Side-chain swaps in a nanobody against a Colicin D immunity protein domain-containing protein

The starting design is a 126-residue nanobody modelled with all three CDR loops against a largely helical, acidic face of a Colicin D immunity protein domain-containing protein from Nitrospira sp. All structures and outcomes here are computed predictions, untested by experiment.

Target: MNYRTQLMKRIEALLSGQCSVEEFRENYYYYFLEEVPDDALDDDELYFFGDIQEMLDQTADDLDEEHRKHGWMSNEEYIAWVRKDLEAFLMGKYDPSGKEK

Starting design: QVQLVESGGGLVQAGGSLRLSCAASGRDLSLYGVGWFRQAPGKEREIVGAITRSARSTYYADSVRGRVTISRDYAQNTVYLQMNSLKPEDTAVYYCAASLGGIRYAIRGEEGYKYWGQGTQVTVSS

Modelled complex:
């Protein structure tokens, strides 16, 4: 099983509009966490695919100003963010922000 | 793959403070969120709190809220549990555990965590 390919297919379905963010929670979030062995991915892949999963917990349609101060995103903003981060990841330029403290 | 070790446990008087540490080997702890759990004698193991991989989110159980803080030190590859105003009922074996999930997954309980330390004893005397 090529887990990177399976994760990429799910992301591409989101970006092409073939699935909604709600459907993505069902078929990406739990797939990454429960079906993909973490030793099947290298560290860069774990950072990238993990950030995609983690940000879903801070994504919602009805945001207030306090949510936005803490980095919450609308569904549309989440999709745009995923598209940008995927491009960076594919170019070898992904920077998992928030990791350095 | 990742091996977790807790430290910092011991005997402390009620009202005192203690800081537990969770360190990792094998794989970098920065890849994981960390949950702290405790098990008192004769009770089921329960979540104390959690911090996500990015440190964007934390969770604290109601029984400890306001008295504990979880923090990460990426340079030292360590997660801390600071406990203040300790009570005799905080007496337990404390465990750290690692998860790849966000905060919603991490607060499900033990099922959200793949890797576990062996625990460190905290004893609070009255």
């Amino acid at each position: 099983m090529n887990y990177r390919t399976q994760l990429m297919k799910r992301i591409e379905a989101l970006l092409s509009g073939q699935c909604s963010v709600e459907e993505f929670r069902e078929n990406y979030y739990y797939y990454f966490l429960e079906e993909v062995p973490d030793d099947a991915l290298d560290d860069d892949e774990l950072y990238f695919f993990g950030d995609i999963q983690e940000m879903l917990d801070q994504t919602a349609d009805d945001l207030d100003e306090e949510h936005r101060k803490h980095g919450w995103m609308s569904n549309e903003e989440y999709i745009a963010w995923v598209r940008k981060d995927l491009e960076a990841f594919l170019m070898g330029k992904y920077d998992p922000s928030g990791k350095e403290k | 793959q990742v091996q977790l070790v807790e430290s910092g446990g011991g005997l402390v008087q009620a009202g005192g403070s203690l800081r537990l540490s969770c360190a990792a080997s094998g794989r970098d702890l920065s890849l994981y969120g960390v949950g702290w759990f405790r098990q008192a004698p004769g009770k089921e193991r329960e979540i104390v709190g959690a911090i996500t991989r990015s440190a964007r989110s934390t969770y604290y159980a109601d029984s400890v809220r306001g008295r504990v803080t979880i923090s990460r030190d990426y340079a030292q590859n360590t997660v801390y549990l600071q406990m203040n105003s300790l009570k005799p009922e905080d007496t337990a074996v404390y465990y750290c555990a690692a998860s790849l999930g966000g905060i919603r997954y991490a607060i499900r309980g033990e099922e959200g965590y793949k890797y576990w330390g062996q625990g460190t004893q905290v004893t609070v005397s009255s």

Numbering is sequential along each chain, not by an antibody scheme. CDR1 lies against target Asp38, Asp43, Leu46 and Tyr47, and CDR2 meets target Asp51 and Glu54. CDR3 reaches from target Tyr29 and Glu34 to Gln53 and Asp57. Each mutant is built on and compared with the reference, the best design so far.

1. Predicted binding under Ser30→Arg is improved. In CDR1, the serine hydrogen-bonds to target Tyr47, whereas arginine packs against that ring and forms a salt bridge with target Glu100. A long, positive side chain probably suits this mix of aromatic and acidic neighbours. The mutant becomes the reference.

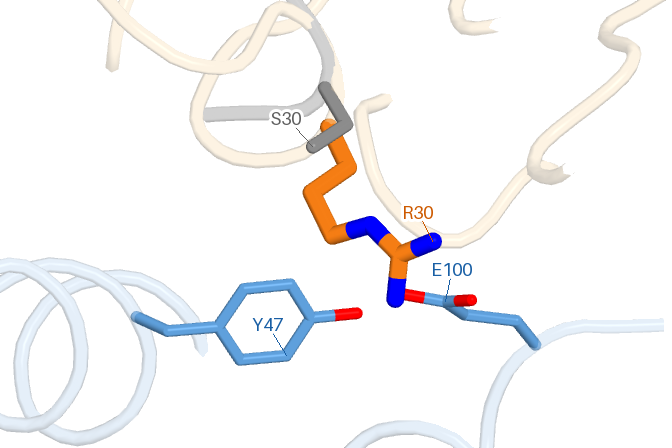
Ser30→Arg beside target Tyr47 and Glu100, with the old side chain gray, the new one orange and target residues blue. Throughout, dashed lines are the polar contacts of just the one model drawn; the description keeps to bonds found in a majority of the models.

2. Consider Ser54→Arg, Ile103→Arg and Tyr115→His, which together greatly worsen predicted binding. CDR2 position 54 trades its hydrogen bond to target Glu54 for a salt bridge with Asp51 and contact with Pro96. In CDR3, Arg103 keeps the backbone bond to target Asp57, and His115 still bonds to target Asp38 but no longer packs on it. Binder Arg56 loses its salt bridges. No single swap can be blamed.

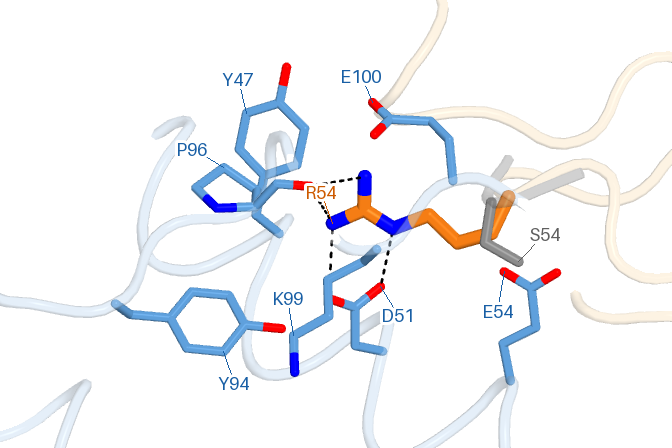
Ser54→Arg near target Asp51, Glu54 and Pro96.

3. Relative to the reference, Ser54→Lys, Ile103→Val and Lys114→Leu make a far poorer predicted binder. Lys54 also gives up target Glu54 for Asp51. Val103 loses the backbone bond to target Asp57, while CDR3 position 114 only grazes the target with either side chain. As in mutant 2, a long residue at 54 may disrupt CDR2's hold on target Glu54, but the swaps are not separated.

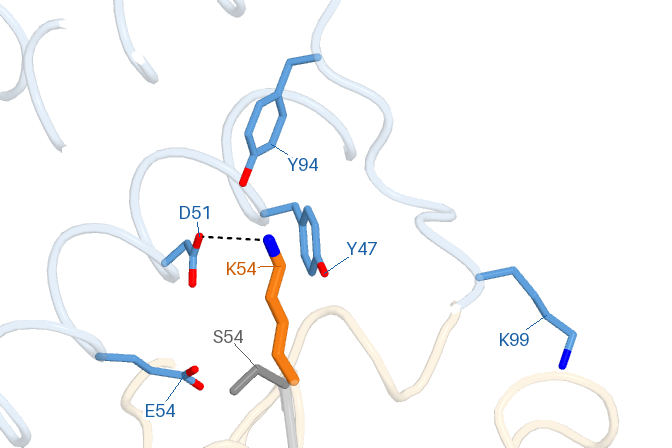
Ser54→Lys near target Tyr47, Asp51 and Glu54.

4. With Arg108→His, the nanobody is expected to bind less strongly. The CDR3 arginine forms a salt bridge with target Glu34, while histidine makes no lasting contact, and binder Tyr105 loses its hydrogen bond to the same glutamate. Histidine is shorter and mostly uncharged, which probably explains the loss.

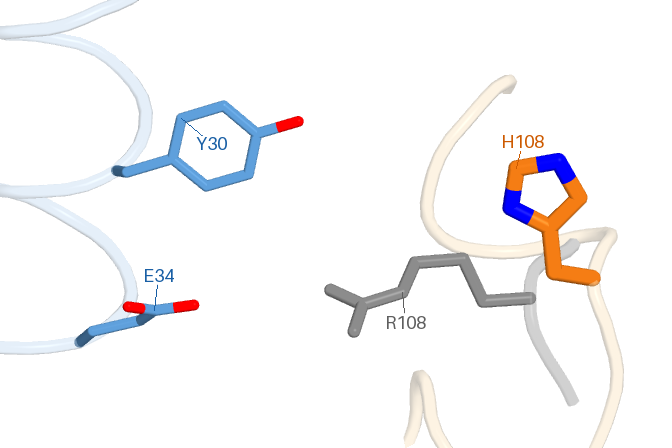
Arg108→His near target Tyr30 and Glu34.

5. The Leu31→Ala mutant is predicted to be a stronger binder than the reference. The CDR1 leucine touches target Asp43, Leu46 and Tyr47. Alanine keeps Leu46 and Tyr47, and binder Tyr32 now packs on target Leu46 too. A smaller group may let the loop settle without pressing hydrocarbon against an aspartate. The swap is kept, although binder Arg30 loses its salt bridge to target Glu100.

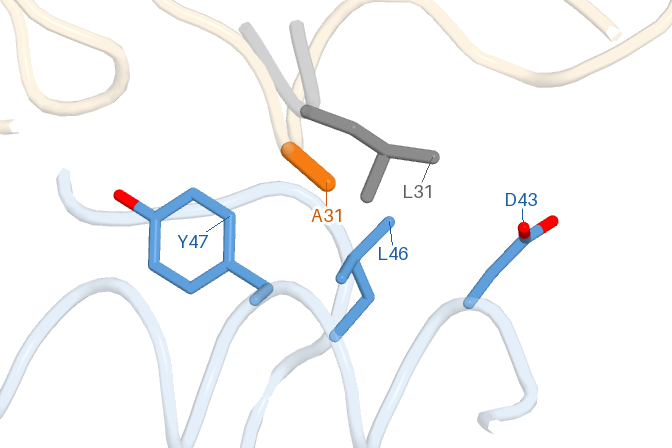
Leu31→Ala beside target Asp43, Leu46 and Tyr47.

6. The model says Gly101→His greatly weakens the interface. This CDR3 glycine only brushes target Leu33 and Gln53. Histidine packs on Leu33, but the backbone hydrogen bonds from binder Gly102 to target Gln53 and from binder Ile103 to target Asp57 disappear. The added side chain seems to displace the loop.

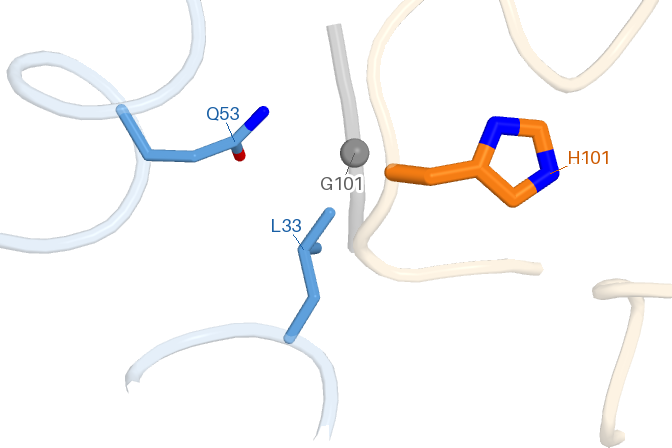
Gly101→His near target Leu33 and Gln53.

7. Predicted binding under Leu100→Asn is essentially preserved. The CDR3 leucine packs on target Asp38 and Leu46, whereas asparagine hydrogen-bonds to Asp38. The polar contact apparently offsets the lost packing, and the reference keeps leucine.

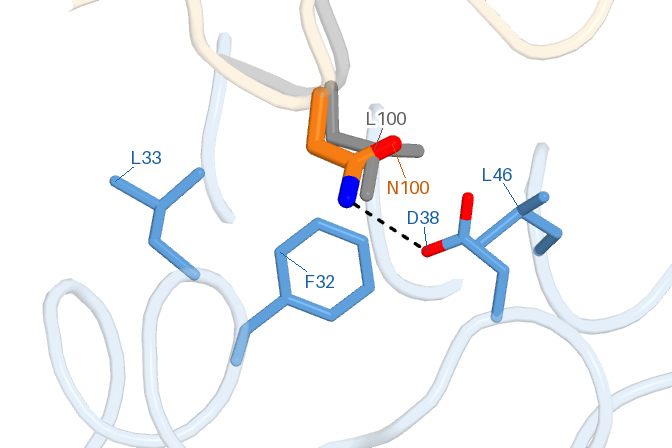
Leu100→Asn near target Asp38 and Leu46.

8. Consider Ala31→Leu, Gly101→Ile and Tyr115→Arg, which together sharply worsen predicted binding. The mutant has no reliable placement on the target, so its contacts cannot be read. It reverses mutant 5, adds bulk at 101 and removes the tyrosine that bonds to and packs on target Asp38. Any of these could contribute.

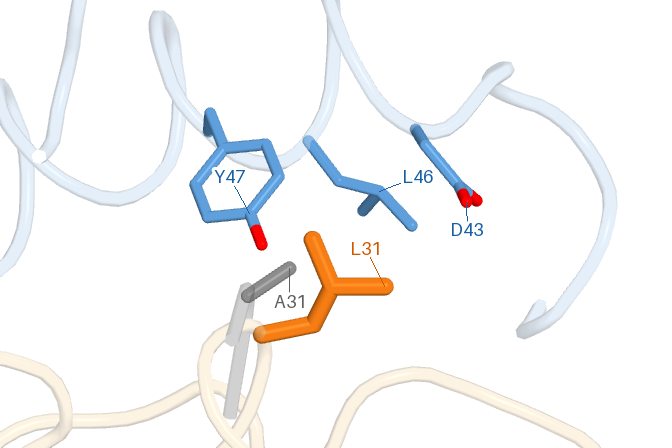
Ala31→Leu near target Asp43, Leu46 and Tyr47.

9. Against the reference, Arg53→Lys makes a poorer predicted binder. The CDR2 arginine packs on target Tyr47 and Gly50, hydrogen-bonds to the Gly50 backbone and pairs with Glu54. Lysine forms salt bridges with target Asp51 and Glu54 but loses Tyr47 and the backbone bond. Positive charge alone appears insufficient, and arginine's flat, hydrogen-bonding tip may matter.

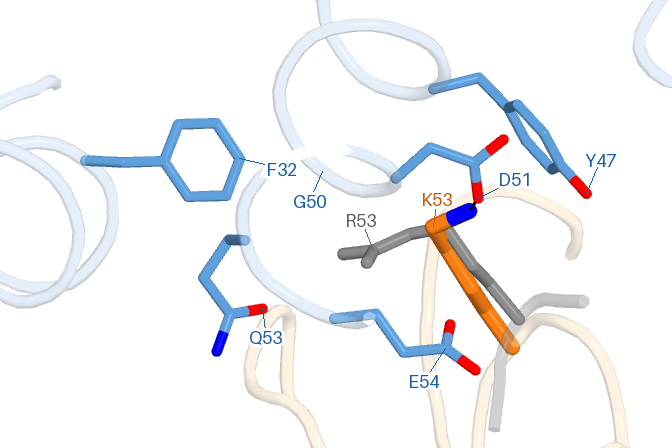
Arg53→Lys near target Tyr47, Gly50, Asp51 and Glu54.

10. With Arg53→Leu, the nanobody is expected to bind less strongly. Leucine packs on target Tyr47, Gly50 and Asp51, and its backbone bonds to Glu54, but the salt bridge and the bond to Gly50 are gone. Taken with mutant 9, this suggests that the site favors charge, packing and hydrogen bonding in one side chain.

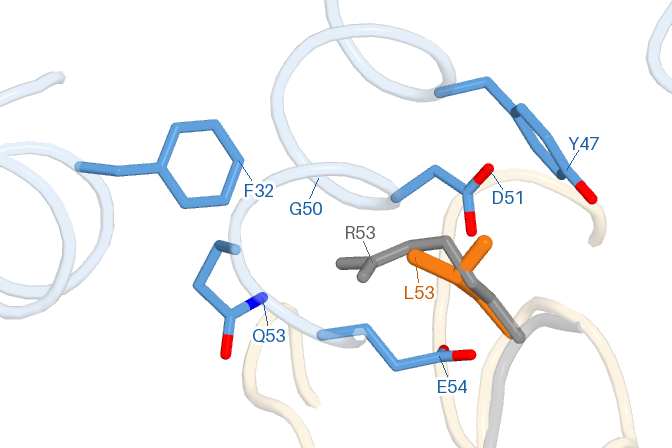
Arg53→Leu near target Tyr47, Gly50, Asp51 and Glu54.

11. The mutant carrying Tyr32→Glu, Arg53→Tyr and Ser57→Phe is predicted to be far weaker than the reference, and its position on the target is uncertain. It removes Arg53 and the hydroxyls through which CDR1 Tyr32 bonds to target Asp38 and CDR2 Ser57 to target Gln58. Glutamate near Asp38 could also be repelled, though no swap is isolated.

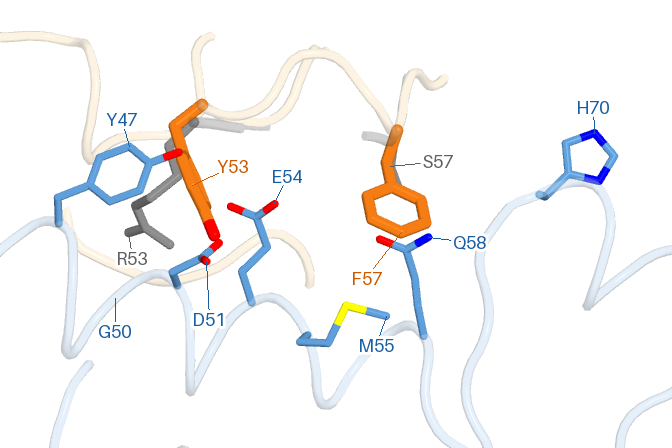
Arg53→Tyr and Ser57→Phe, laid onto the reference pose, near target Gly50, Glu54 and Gln58.

12. According to the model, Gly102→Leu severely weakens the interface. The glycine's backbone bond to target Gln53 is lost, and leucine only skims target Tyr29, Gln53 and Asp57. Binder Ile103 and Arg104 also lose their backbone bonds to Asp57. This stretch of CDR3 probably needs glycine's small size or flexibility to lie close.

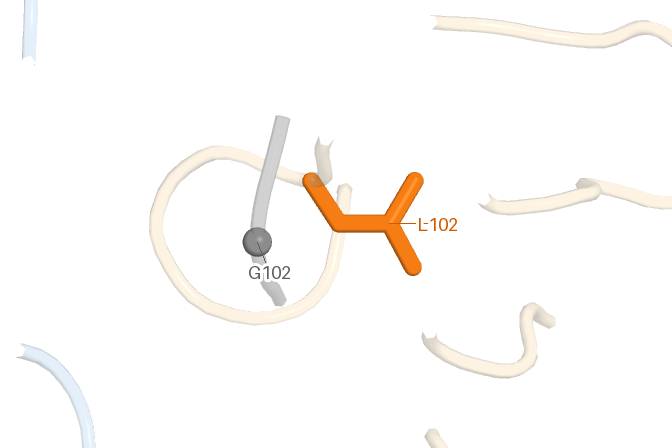
Gly102→Leu, with the reference binder laid onto the mutant's pose.

13. Predicted binding under Leu100→Gln is impaired. Glutamine still packs on target Asp38 but loses Leu46, and binder Lys114 loses a salt bridge to Asp38. Unlike the shorter asparagine in mutant 7, it gains no hydrogen bond in return, which may account for the difference.

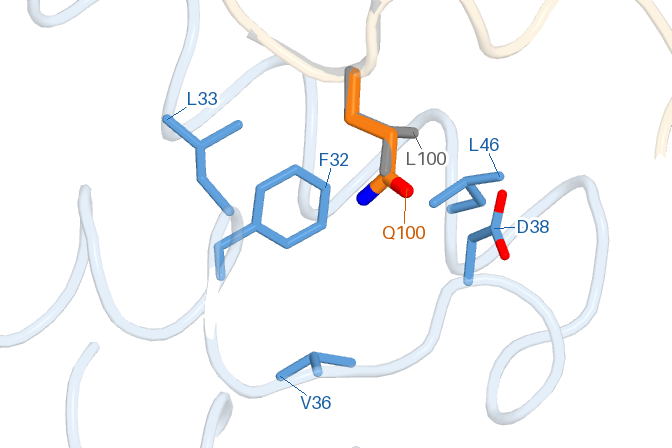
Leu100→Gln near target Asp38 and Leu46.

14. Consider Asp28→Thr, Tyr105→Trp and Ala106→Leu, which together improve predicted binding. In CDR1, an aspartate that grazes the like-charged target Asp43 gives way to a threonine bonded to target Tyr47. In CDR3, Tyr105 packs only on target Leu33, whereas the larger tryptophan covers Tyr29, Tyr30, Leu33 and Glu34 and bonds to Tyr29 through its backbone. Position 106 makes no stable contact before or after. Binder Arg30 now pairs with target Asp51 and Glu100. All three swaps are kept, with the credit undivided.

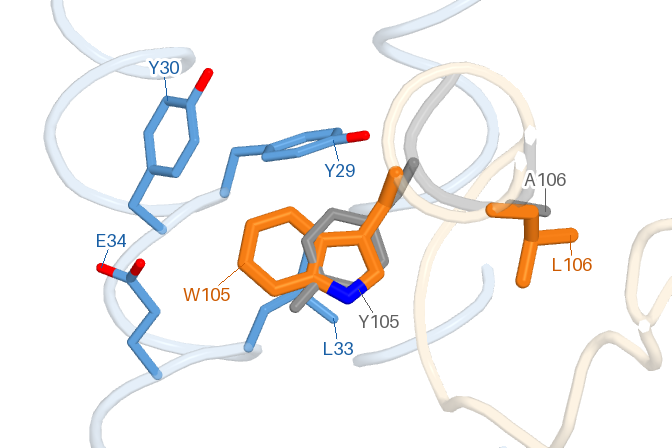
Tyr105→Trp and Ala106→Leu, with target Tyr29, Tyr30, Leu33 and Glu34.

15. Relative to the reference, Gly101→Asn makes a much poorer predicted binder. Like histidine, asparagine packs on target Leu33, but here the losses fall in CDR2, including the bonds from binder Arg56 to target Gly71 and from binder Ser57 to target Gln58. A side chain at 101 may shift the whole nanobody.

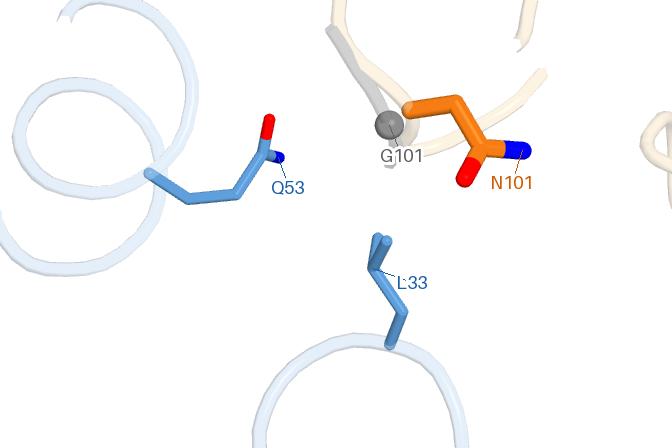
Gly101→Asn near target Leu33 and Gln53.

16. With Ile103→His, the nanobody is expected to bind about as strongly. Histidine loses isoleucine's packing on target Asp57 but keeps the backbone bond to it, suggesting that the main chain matters more here. Isoleucine stays.

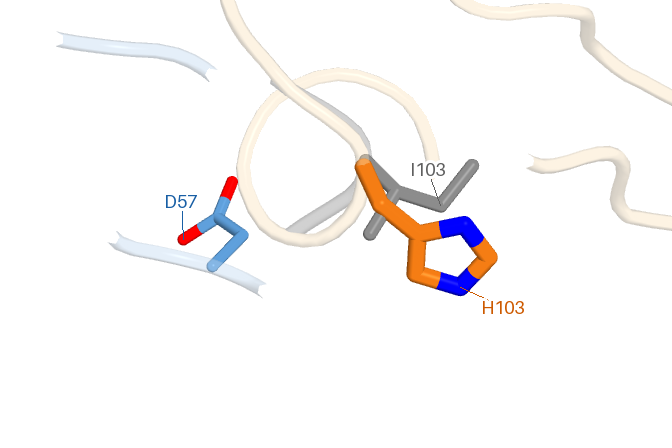
Ile103→His beside target Asp57.

17. The mutant carrying Tyr32→Leu, Thr52→Lys and Ser54→Tyr is predicted to be much weaker than the reference, with no dependable binding pose. In the reference, Tyr32 hydrogen-bonds to target Asp38, and Thr52 and Ser54 to target Glu54. Losing these bonds and adding bulk in CDR2 are both plausible causes.

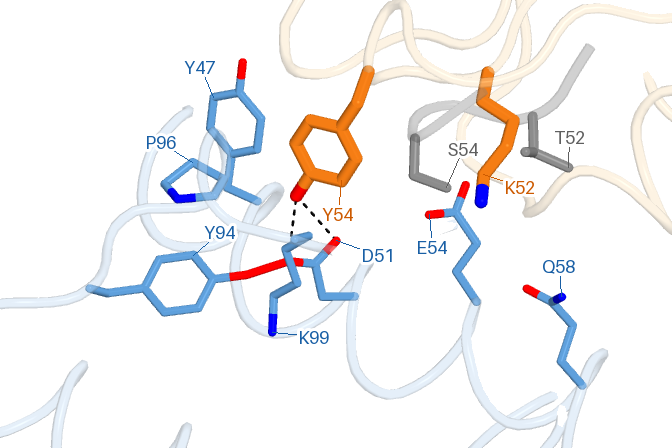
Thr52→Lys and Ser54→Tyr near target Asp51, Glu54 and Gln58.

The best design is mutant 14, which carries Asp28→Thr, Ser30→Arg, Leu31→Ala, Tyr105→Trp and Ala106→Leu. It is predicted to bind far better than the start, with a confidently modelled interface.

Final design: QVQLVESGGGLVQAGGSLRLSCAASGRTLRAYGVGWFRQAPGKEREIVGAITRSARSTYYADSVRGRVTISRDYAQNTVYLQMNSLKPEDTAVYYCAASLGGIRWLIRGEEGYKYWGQGTQVTVSS

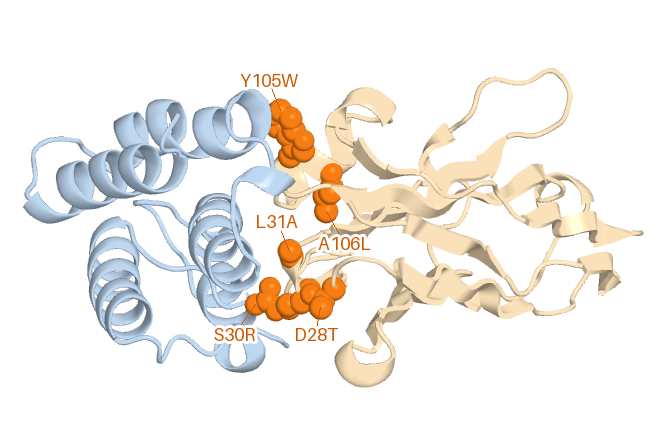
The final complex, with the target pale blue, the binder pale orange and side chains that differ from the start as orange spheres.

Against this target, the predictions favor binder arginines at 30 and 53, which pair with target Glu100 and Asp51 while also packing, and a small alanine at 31 over target Leu46 and Tyr47. Arginine also beats histidine at 108, although its salt bridge is absent from the final model. CDR3 fares best with glycines at 101 and 102, which seem to let its backbone reach target Gln53 and Asp57. Position 100 accepts leucine or asparagine, and 103 isoleucine or histidine.

Less certain, because they are changed only in combination, are tryptophan at 105 over target Tyr29, Tyr30 and Leu33, threonine at 28, the tyrosines at 32 and 115 facing target Asp38, and the small hydroxyl residues at 52, 54 and 57 facing target Glu54 and Gln58. The predictions disfavor side chains at 101 or 102, glutamine at 100, replacing Arg53, and combinations that put a large residue at 54, even a positive one on this acidic surface.